Target, a DUF6283 family protein from Glycomyces: MPHRTPPPSNDARAATDPEWVCEDPGGVWGVVRVDNAAGYRRTPCDTCPWRKDAPLGVFPDSVFESSRHTSVHQDWDGVIPNRFGCHSTAPGTGAKASLTCAGFLAVAGHENIGVRLSVLNGSIAPEALQPGDDWPELYSSYDEMAEANRAANAMKRGDR

Starting design, a 70-residue minibinder: QYKYERLKEHIDKDSPEAKKYVSLLKQAEEMLDSGVHIDSPEFKKILREIKALEAKYPDVKLIFIIVPVQ

Computed backbone of the complex, before any changes:
Amino acid sequence: MPHRTPPPSNDARAATDPEWVCEDPGGVWGVVRVDNAAGYRRTPCDTCPWRKDAPLGVFPDSVFESSRHTSVHQDWDGVIPNRFGCHSTAPGTGAKASLTCAGFLAVAGHENIGVRLSVLNGSIAPEALQPGDDWPELYSSYDEMAEANRAANAMKRGDR
Amino acid sequence: QYKYERLKEHIDKDSPEAKKYVSLLKQAEEMLDSGVHIDSPEFKKILREIKALEAKYPDVKLIFIIVPVQ
Repeated sequence: MPHRTPPPSNDARAATDPEWVCEDPGGVWGVVRVDNAAGYRRTPCDTCPWRKDAPLGVFPDSVFESSRHTSVHQDWDGVIPNRFGCHSTAPGTGAKASLTCAGFLAVAGHENIGVRLSVLNGSIAPEALQPGDDWPELYSSYDEMAEANRAANAMKRGDR
Repeated sequence: QYKYERLKEHIDKDSPEAKKYVSLLKQAEEMLDSGVHIDSPEFKKILREIKALEAKYPDVKLIFIIVPVQ
């Protein structure tokens, strides 16, 4: 297969792309790594999984398992601490750039040394590390969000 | 039209450069947690080394994004 530089279609998410982190074997969703050193959202998007009003059971367990290191310090074991991105700005959505998720920053940004350094150097505003007044209610931690989704996924499969 | 950049240089996660980057991040974290002043020469040195690696290997500063799979 020929390698293509930044394509405009869904091929940026193909299973053969070396930037893929995971692909749910039976699912509709996966995780990719993309460059976004500079940008972040200031408010949670409508479908942000960090929102307690987000539909549960949409994103598979593998998405949350692969992304945990972004948001929970105790999984920091010498790997690069990537940040959690806003899925509404993923490649193929029409967004000009992929942005760091506002819910992630507000709930778990303090768990991520890369985010902490970005606050110190001024590229992330300090107020981004807490929810705004008019925001929808968010989970209190990554693990709370992931567990709610895992439980819903288990019920869909009929697992106990 | 979507406009986003694919990384042109890929850091090998097992490379000496990747290990150095992680080590520098661990040092910075330890310094911050122990109260080393952010204006100190030793902290500024670590920050310069971190920024140099990030400039050379942009794929050390990534975001993980949920996307649809075909």

The site has two parts. The binder's C-terminal strand runs between target residues 30–34 and 83–85, hydrogen-bonding to both backbones, while its first helix lies against the target's Trp76, Ile80, Ile113 and Leu120. All structures and binding outcomes here are computed, and none comes from an assay.

Each candidate mutates the parent sequence, the best binder design so far.

## Candidate 1

What does Lys3Glu + Lys26Glu + Ile38Val do? Lys3 has no stable contact, Lys26 rests on target Trp76, and Ile38 on target Leu120.

Result: This is a much poorer predicted binder. Glu26 and Val38 keep those partners, but the pose shifts. Repulsion between Glu26 and nearby target Asp77 may contribute.

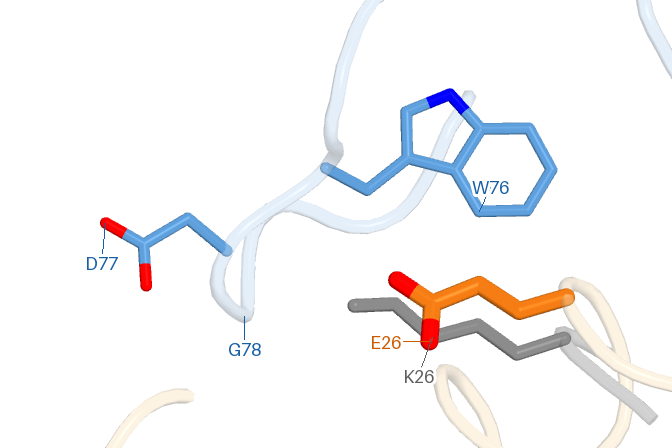
Lys26Glu near target Trp76 and Asp77, with the old side chain gray, the new one orange and target residues blue. Throughout, dashed lines are the polar contacts of just the one model drawn; some don't hold up in repeat predictions, and the text doesn't count them.

## Candidate 2

How does Gln1His + Tyr21Lys + Ile63Ala fare? Gln1 grazes target Pro8 and Tyr21 meets target Ile80. Ile63 pairs with target Val34's backbone and packs against it, Asn36, Arg83 and Ser98.

Result: Predicted binding is about level, and the parent stays. In a shifted pose, Lys21 still reaches target Ile80 and Ala63 keeps only the backbone bond, suggesting that isoleucine's bulk is dispensable.

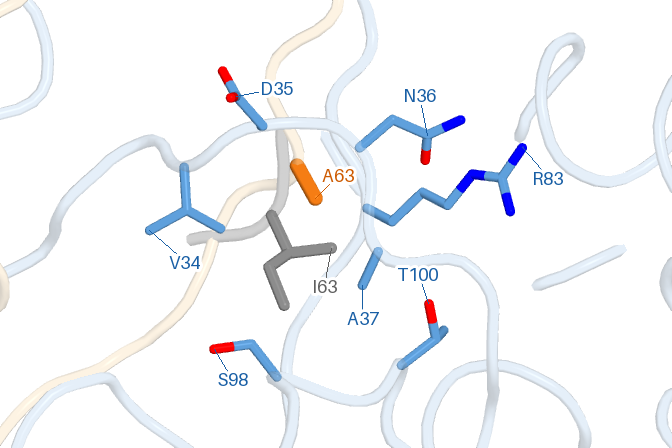
Ile63Ala beside target Val34, Asn36, Arg83 and Ser98.

## Candidate 3

What about Tyr2Asn + Leu62Asp + Val69Met? Tyr2 touches target Thr93, Leu62 lies along target residues 33–35, and Val69 meets target Trp20, Val28 and Trp29.

Result: The set is expected to hurt badly, and no reliable complex emerges. Altering both ends of the strand may unsettle it.

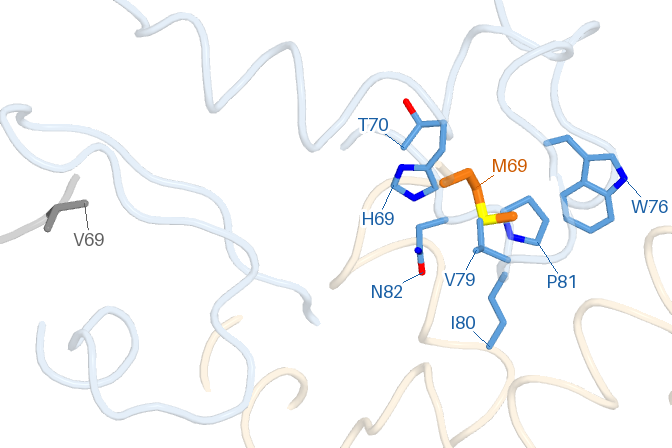
Val69Met overlaid on the parent's pose, with target His69, Trp76 and Ile80.

## Candidate 4

What follows from Leu62Glu + Phe64Leu? Both positions bond to target Arg83's backbone, and the Phe64 ring sits among target Val31, Arg33, Ser66, His69 and Asn82.

Result: The candidate is a far poorer predicted binder, with no dependable pose. Leucine may underfill the ring's pocket, though Glu62 could share the blame.

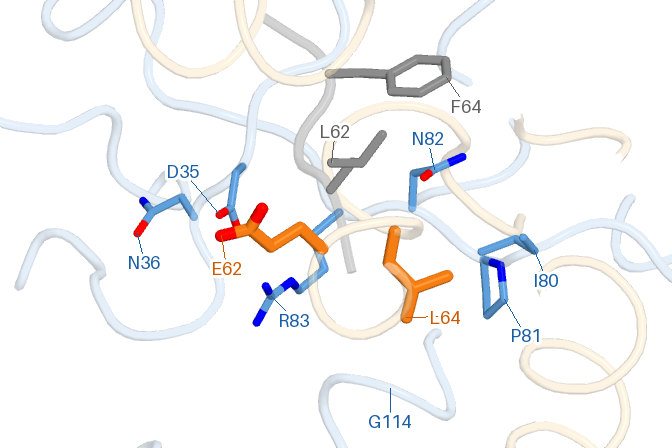
Phe64Leu + Leu62Glu overlaid on the parent's pose, with target Asp35, Asn82 and Arg83.

## Candidate 5

What does Lys3Arg + Asp14Asn + Glu29Asp change? Lys3 and Asp14 have no steady partners. Glu29, in the first helix, hydrogen-bonds to target His73 and touches target Ile113.

Result: This is a better predicted binder and becomes the parent. Asp29 keeps the His73 bond, meets target Trp76 and gains a salt bridge to target Arg116. Arg3 only brushes the target and Asn14 stays clear, so the shorter acid is the likeliest cause, though it is not tested alone.

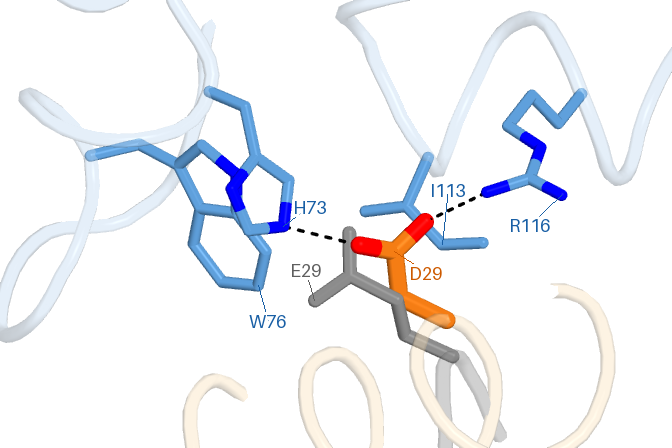
Glu29Asp among target His73, Trp76, Ile113 and Arg116.

## Candidate 6

How does Leu25Val + Ala28Asp + Ile38Ser do? Leu25 contacts target Trp76, Pro81 and Ile113, Ala28 also meets Ile113, and Ile38 touches target Leu120.

Result: Predicted binding falls sharply, with no trustworthy placement. Smaller or more polar side chains probably suit this hydrophobic surface poorly.

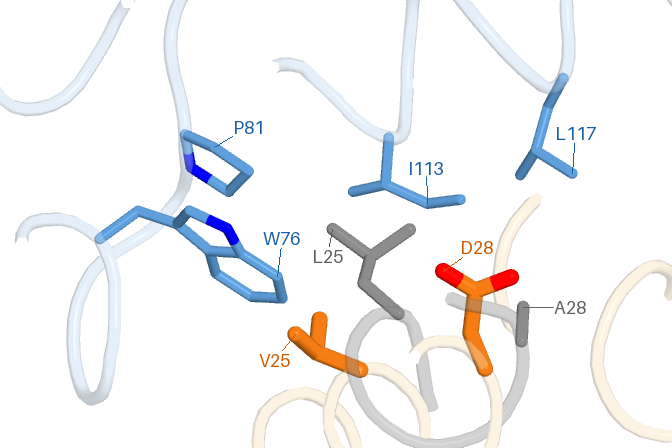
Leu25Val + Ala28Asp overlaid on the parent's pose, with target Trp76, Pro81 and Ile113.

## Candidate 7

What comes of Pro58Leu + Ile65Thr + Val67Ile? Pro58 has no stable contact. Ile65 packs against target Val34, Gly85, His87 and Ala90, and Val67 against target Trp20 and Val32.

Result: These mutations are expected to hurt. The backbone bonds survive, but Thr65 loses target Val34 and His87, and Ile67 trades Trp20 for Ala14. Thinner nonpolar packing is a plausible cause.

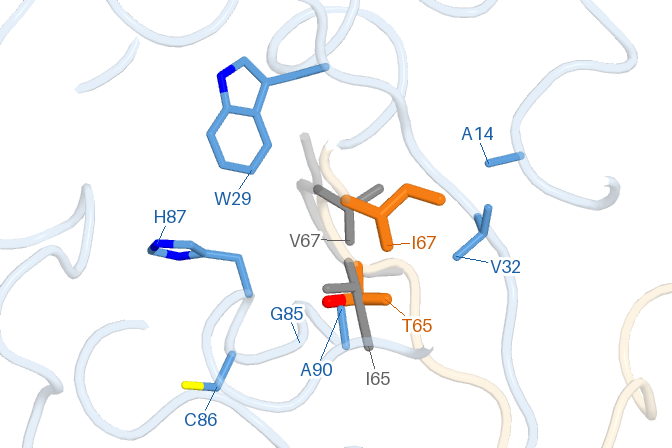
Ile65Thr + Val67Ile with target Ala14, Val32, His87 and Ala90.

## Candidate 8

What happens with Val22Leu + Leu32Val + Ile66Pro? Val22 sits on the target's Trp76–Ile80 loop, Leu32 on target Arg116 and Leu120, and Ile66 on target Phe59, Val63 and Phe84.

Result: A much poorer predicted binder emerges, without a credible pose. Proline lacks a backbone NH and may disrupt the strand, although the helix mutations could matter too.

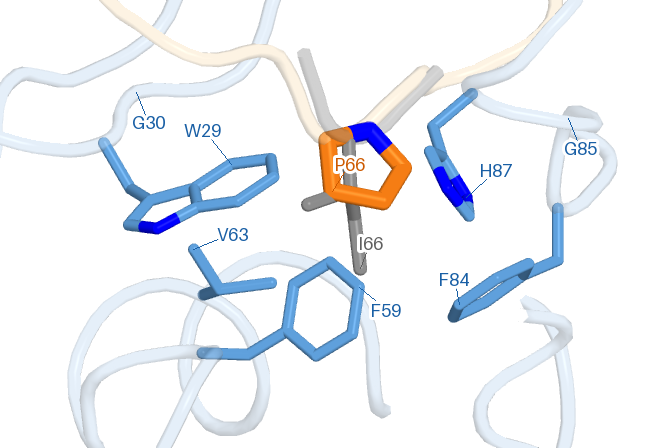
Ile66Pro near target Phe59, Val63 and Phe84.

## Candidate 9

And Leu25Met + Ile66Val? Leu25 lies against target Trp76, Pro81 and Ile113, and Ile66 against target Phe59, Val63 and Phe84.

Result: The pair is expected to make little difference and is not kept. Met25 meets target Ile113 and Leu117, and Val66 meets target Trp29, Phe59 and Val63. Both sites seem to accept some nonpolar alternatives.

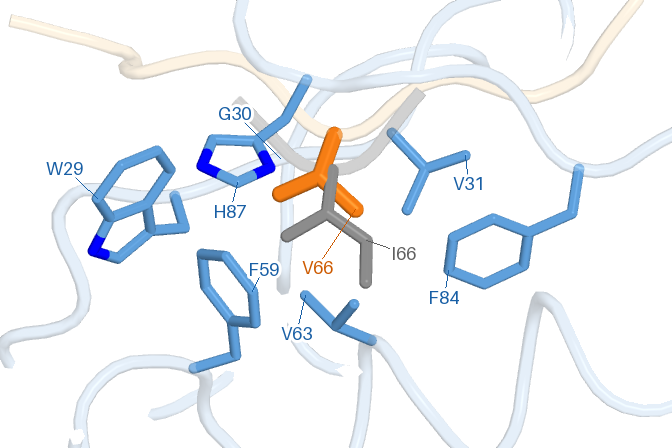
Ile66Val with target Trp29, Phe59 and Val63.

## Candidate 10

What does Lys26Ile + Ile63Asn + Val67Leu bring? Lys26 touches target Trp76 and forms a salt bridge with target Asp77. Ile63 and Val67 pair with the backbones of target Val34 and Gly30.

Result: The combination is expected to hurt greatly. Ile26 loses the salt bridge, and the strand slips by two residues: Asn63 now pairs with target Asn36, and Leu67 with target Val32. The slip probably explains why the helix also loses packing.

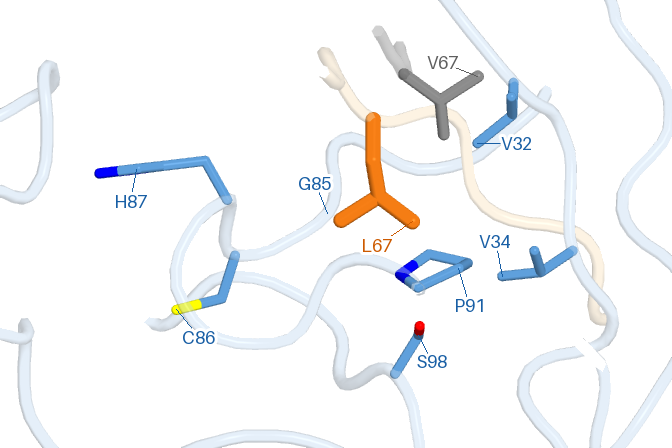
Val67Leu, with old and new binders superimposed, near target Val32, Val34 and Gly85.

## Candidate 11

How does Ile63Asn + Pro68Arg compare? Ile63 packs against target Val34, Arg83 and Ser98, and Pro68 against target Trp29.

Result: The pair is expected to help, giving a new parent. Asn63 keeps the Val34 backbone bond and adds hydrogen bonds to target Ser98 and Thr100, while Arg68 stays on Trp29. An amide plausibly suits those hydroxyl-bearing neighbors, but Arg68 may contribute, and Candidate 10 shows that Asn63 guarantees nothing.

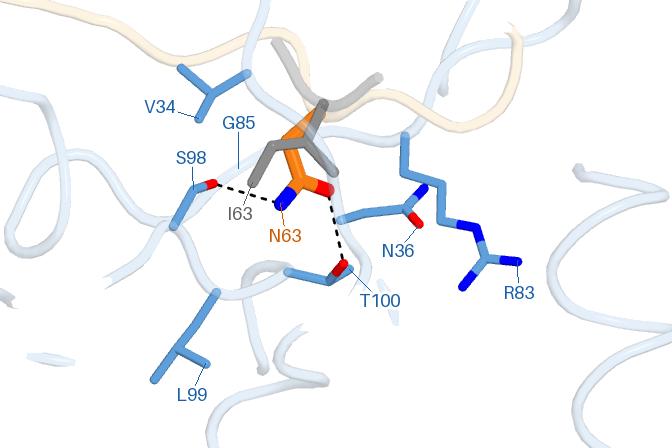
Ile63Asn beside target Val34, Ser98 and Thr100.

## Candidate 12

What is the effect of Leu7Phe + Leu62His? Leu7 now has no steady partner, while Leu62 packs against target Arg33 and Val34 and has a backbone hydrogen bond to target Asn36.

Result: This is a poorer predicted binder. Phe7 stays clear, and His62 gains a hydrogen bond to target Arg33 but loses the one to Asn36. The new polar contact apparently does not compensate.

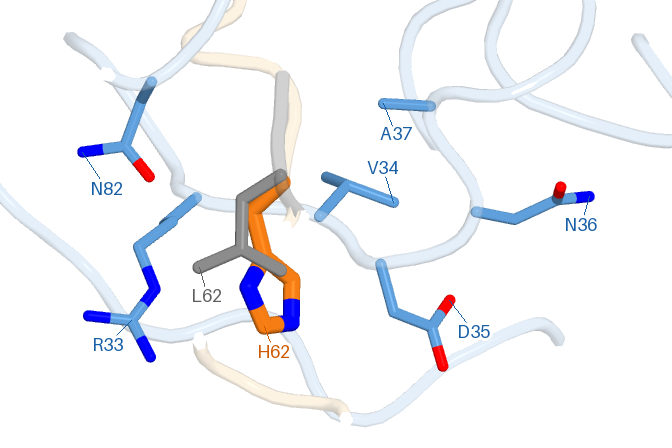
Leu62His with target Arg33, Val34 and Asn36.

## Candidate 13

Where does Lys61Glu + Phe64Glu lead? Lys61 pairs with target Asn36's backbone, and Phe64 fills the pocket by target Val31 and His69.

Result: Predicted binding is far poorer. The binder docks differently, and neither glutamate holds a contact. Burying a charge in place of the ring is probably costly.

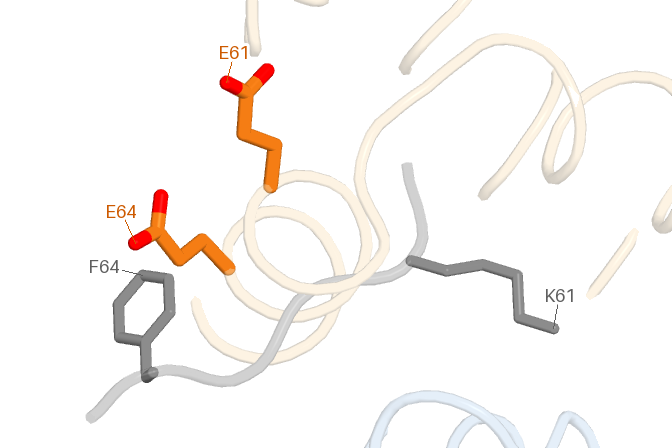
Phe64Glu + Lys61Glu, with old and new binders superimposed and no target residues drawn.

## Candidate 14

What about Lys26Val + Asp29Gln + Leu62Glu? Lys26 rests on target Trp76, Asp29 bonds to target His73 and Arg116, and Leu62 lies on target Arg33 and Val34.

Result: Predicted binding is roughly unchanged, so the parent stands. The pose is different, however: Val26 grazes target Leu120, Gln29 hydrogen-bonds to target Asn121, and Glu62 sits near the like-charged target Glu111. The tie therefore says little about the original site.

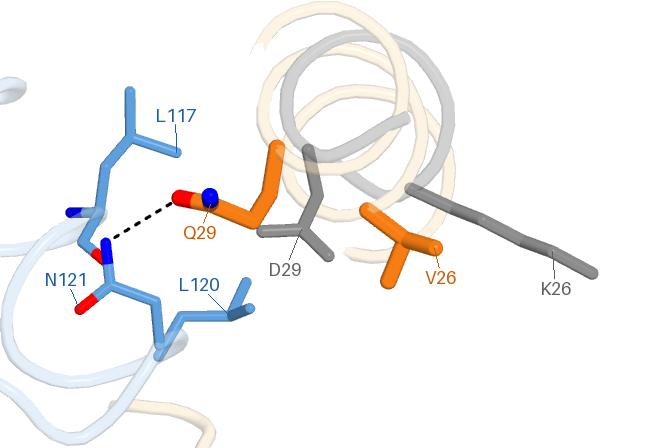
Asp29Gln + Lys26Val, with old and new binders superimposed, near target Leu117, Leu120 and Asn121.

## Candidate 15

How does Leu7Ala + Asn63Leu turn out? Leu7 has no stable contact, and Asn63 hydrogen-bonds to target Ser98 and Thr100.

Result: The pair is expected to hurt severely. The binder moves, leaving both new residues without partners. Leucine cannot make the amide's bonds, but nonpolar isoleucine and alanine were tolerated earlier, so its shape or the Ala7 mutation may matter too.

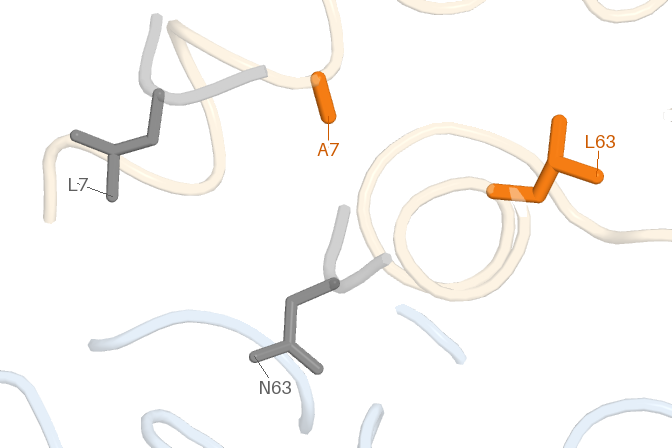
Asn63Leu + Leu7Ala, with old and new binders superimposed and no target residues drawn.

## Candidate 16

What does Asn63Gly + Phe64Glu + Arg68Pro do? Asn63 bonds to target Ser98 and Thr100, Phe64 occupies its pocket, and Arg68 lies on target Trp29.

Result: This is a far poorer predicted binder, with no settled pose. Pro68 was present in earlier parents, so a flexible glycine beside a lost aromatic anchor is the likelier cause.

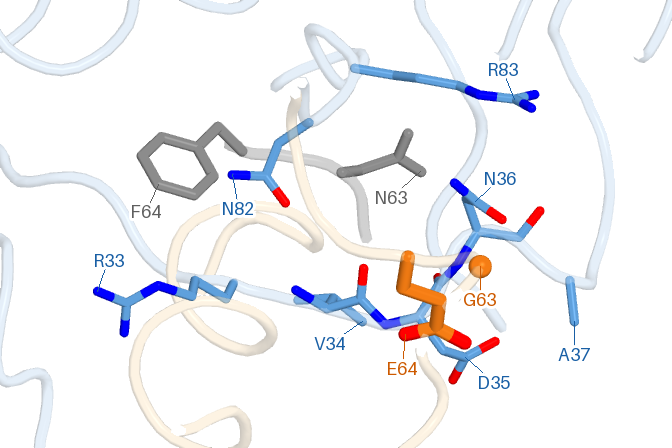
Phe64Glu + Asn63Gly overlaid on the parent's pose, with target Arg33, Val34 and Asn82.

## Candidate 17

What comes of Gln1Glu + Leu32Phe? Gln1 brushes target His3, and Leu32 packs against target Arg116 and Leu120.

Result: Predicted binding drops steeply. Glu1 has no partner, Phe32 retains only Leu120, and the strand loses some contacts. The ring may be too bulky, though these changes do not fully explain so large a drop.

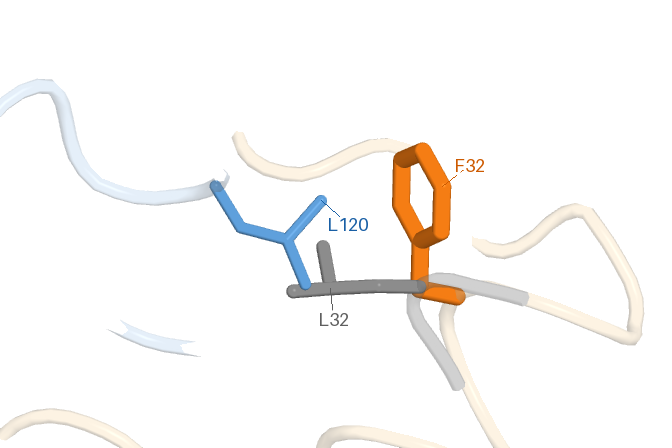
Leu32Phe, with old and new binders superimposed, beside target Leu120.

## Candidate 18

How does Phe64Glu + Val69Leu fare? Phe64 sits in its pocket, and Val69 meets target Trp20, Val28 and Trp29.

Result: It is a much poorer predicted binder. In a different pose, Glu64 touches target His110 and Leu69 has no stable contact. Losing the ring is again the probable cause.

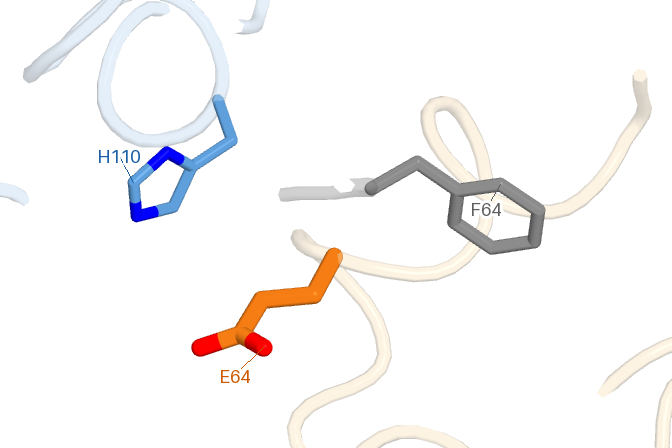
Phe64Glu, with old and new binders superimposed, beside target His110.

## What this target wants

The best design is Candidate 11, which carries Lys3Arg + Asp14Asn + Glu29Asp + Ile63Asn + Pro68Arg. It is a better predicted binder than the start, with a confidently modelled interface.

Final sequence: QYRYERLKEHIDKNSPEAKKYVSLLKQADEMLDSGVHIDSPEFKKILREIKALEAKYPDVKLNFIIVRVQ

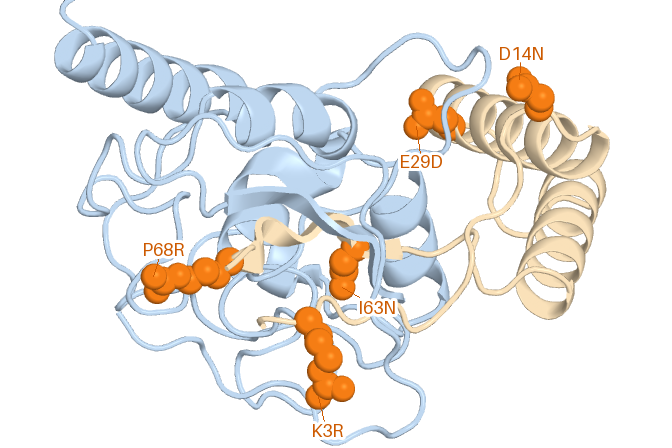
The final complex, with the target pale blue, the binder pale orange and side chains that differ from the start as orange spheres.

The predictions favor a binder strand at positions 61–69, paired in register with the target's backbone. Phe64 appears to be its anchor: every candidate replacing it is a far poorer predicted binder, though none changes it alone. Around it, the models prefer leucine at 62, branched nonpolar residues at 65, 66, 67 and 69, and asparagine at 63 to reach target Ser98 and Thr100.

On the helical side, they favor nonpolar Val22, Leu25, Leu32 and Ile38 against the target surface running from Trp76 to Leu120. They also favor keeping Lys26 near target Trp76 and Asp77, and a short acid at 29 between target His73 and Arg116.

Since the mutations come in groups, the cautions are inferences. The predictions argue against proline or glycine in the middle of the strand, a charge in the Phe64 pocket, polar residues on the hydrophobic contacts, and resizing Leu32.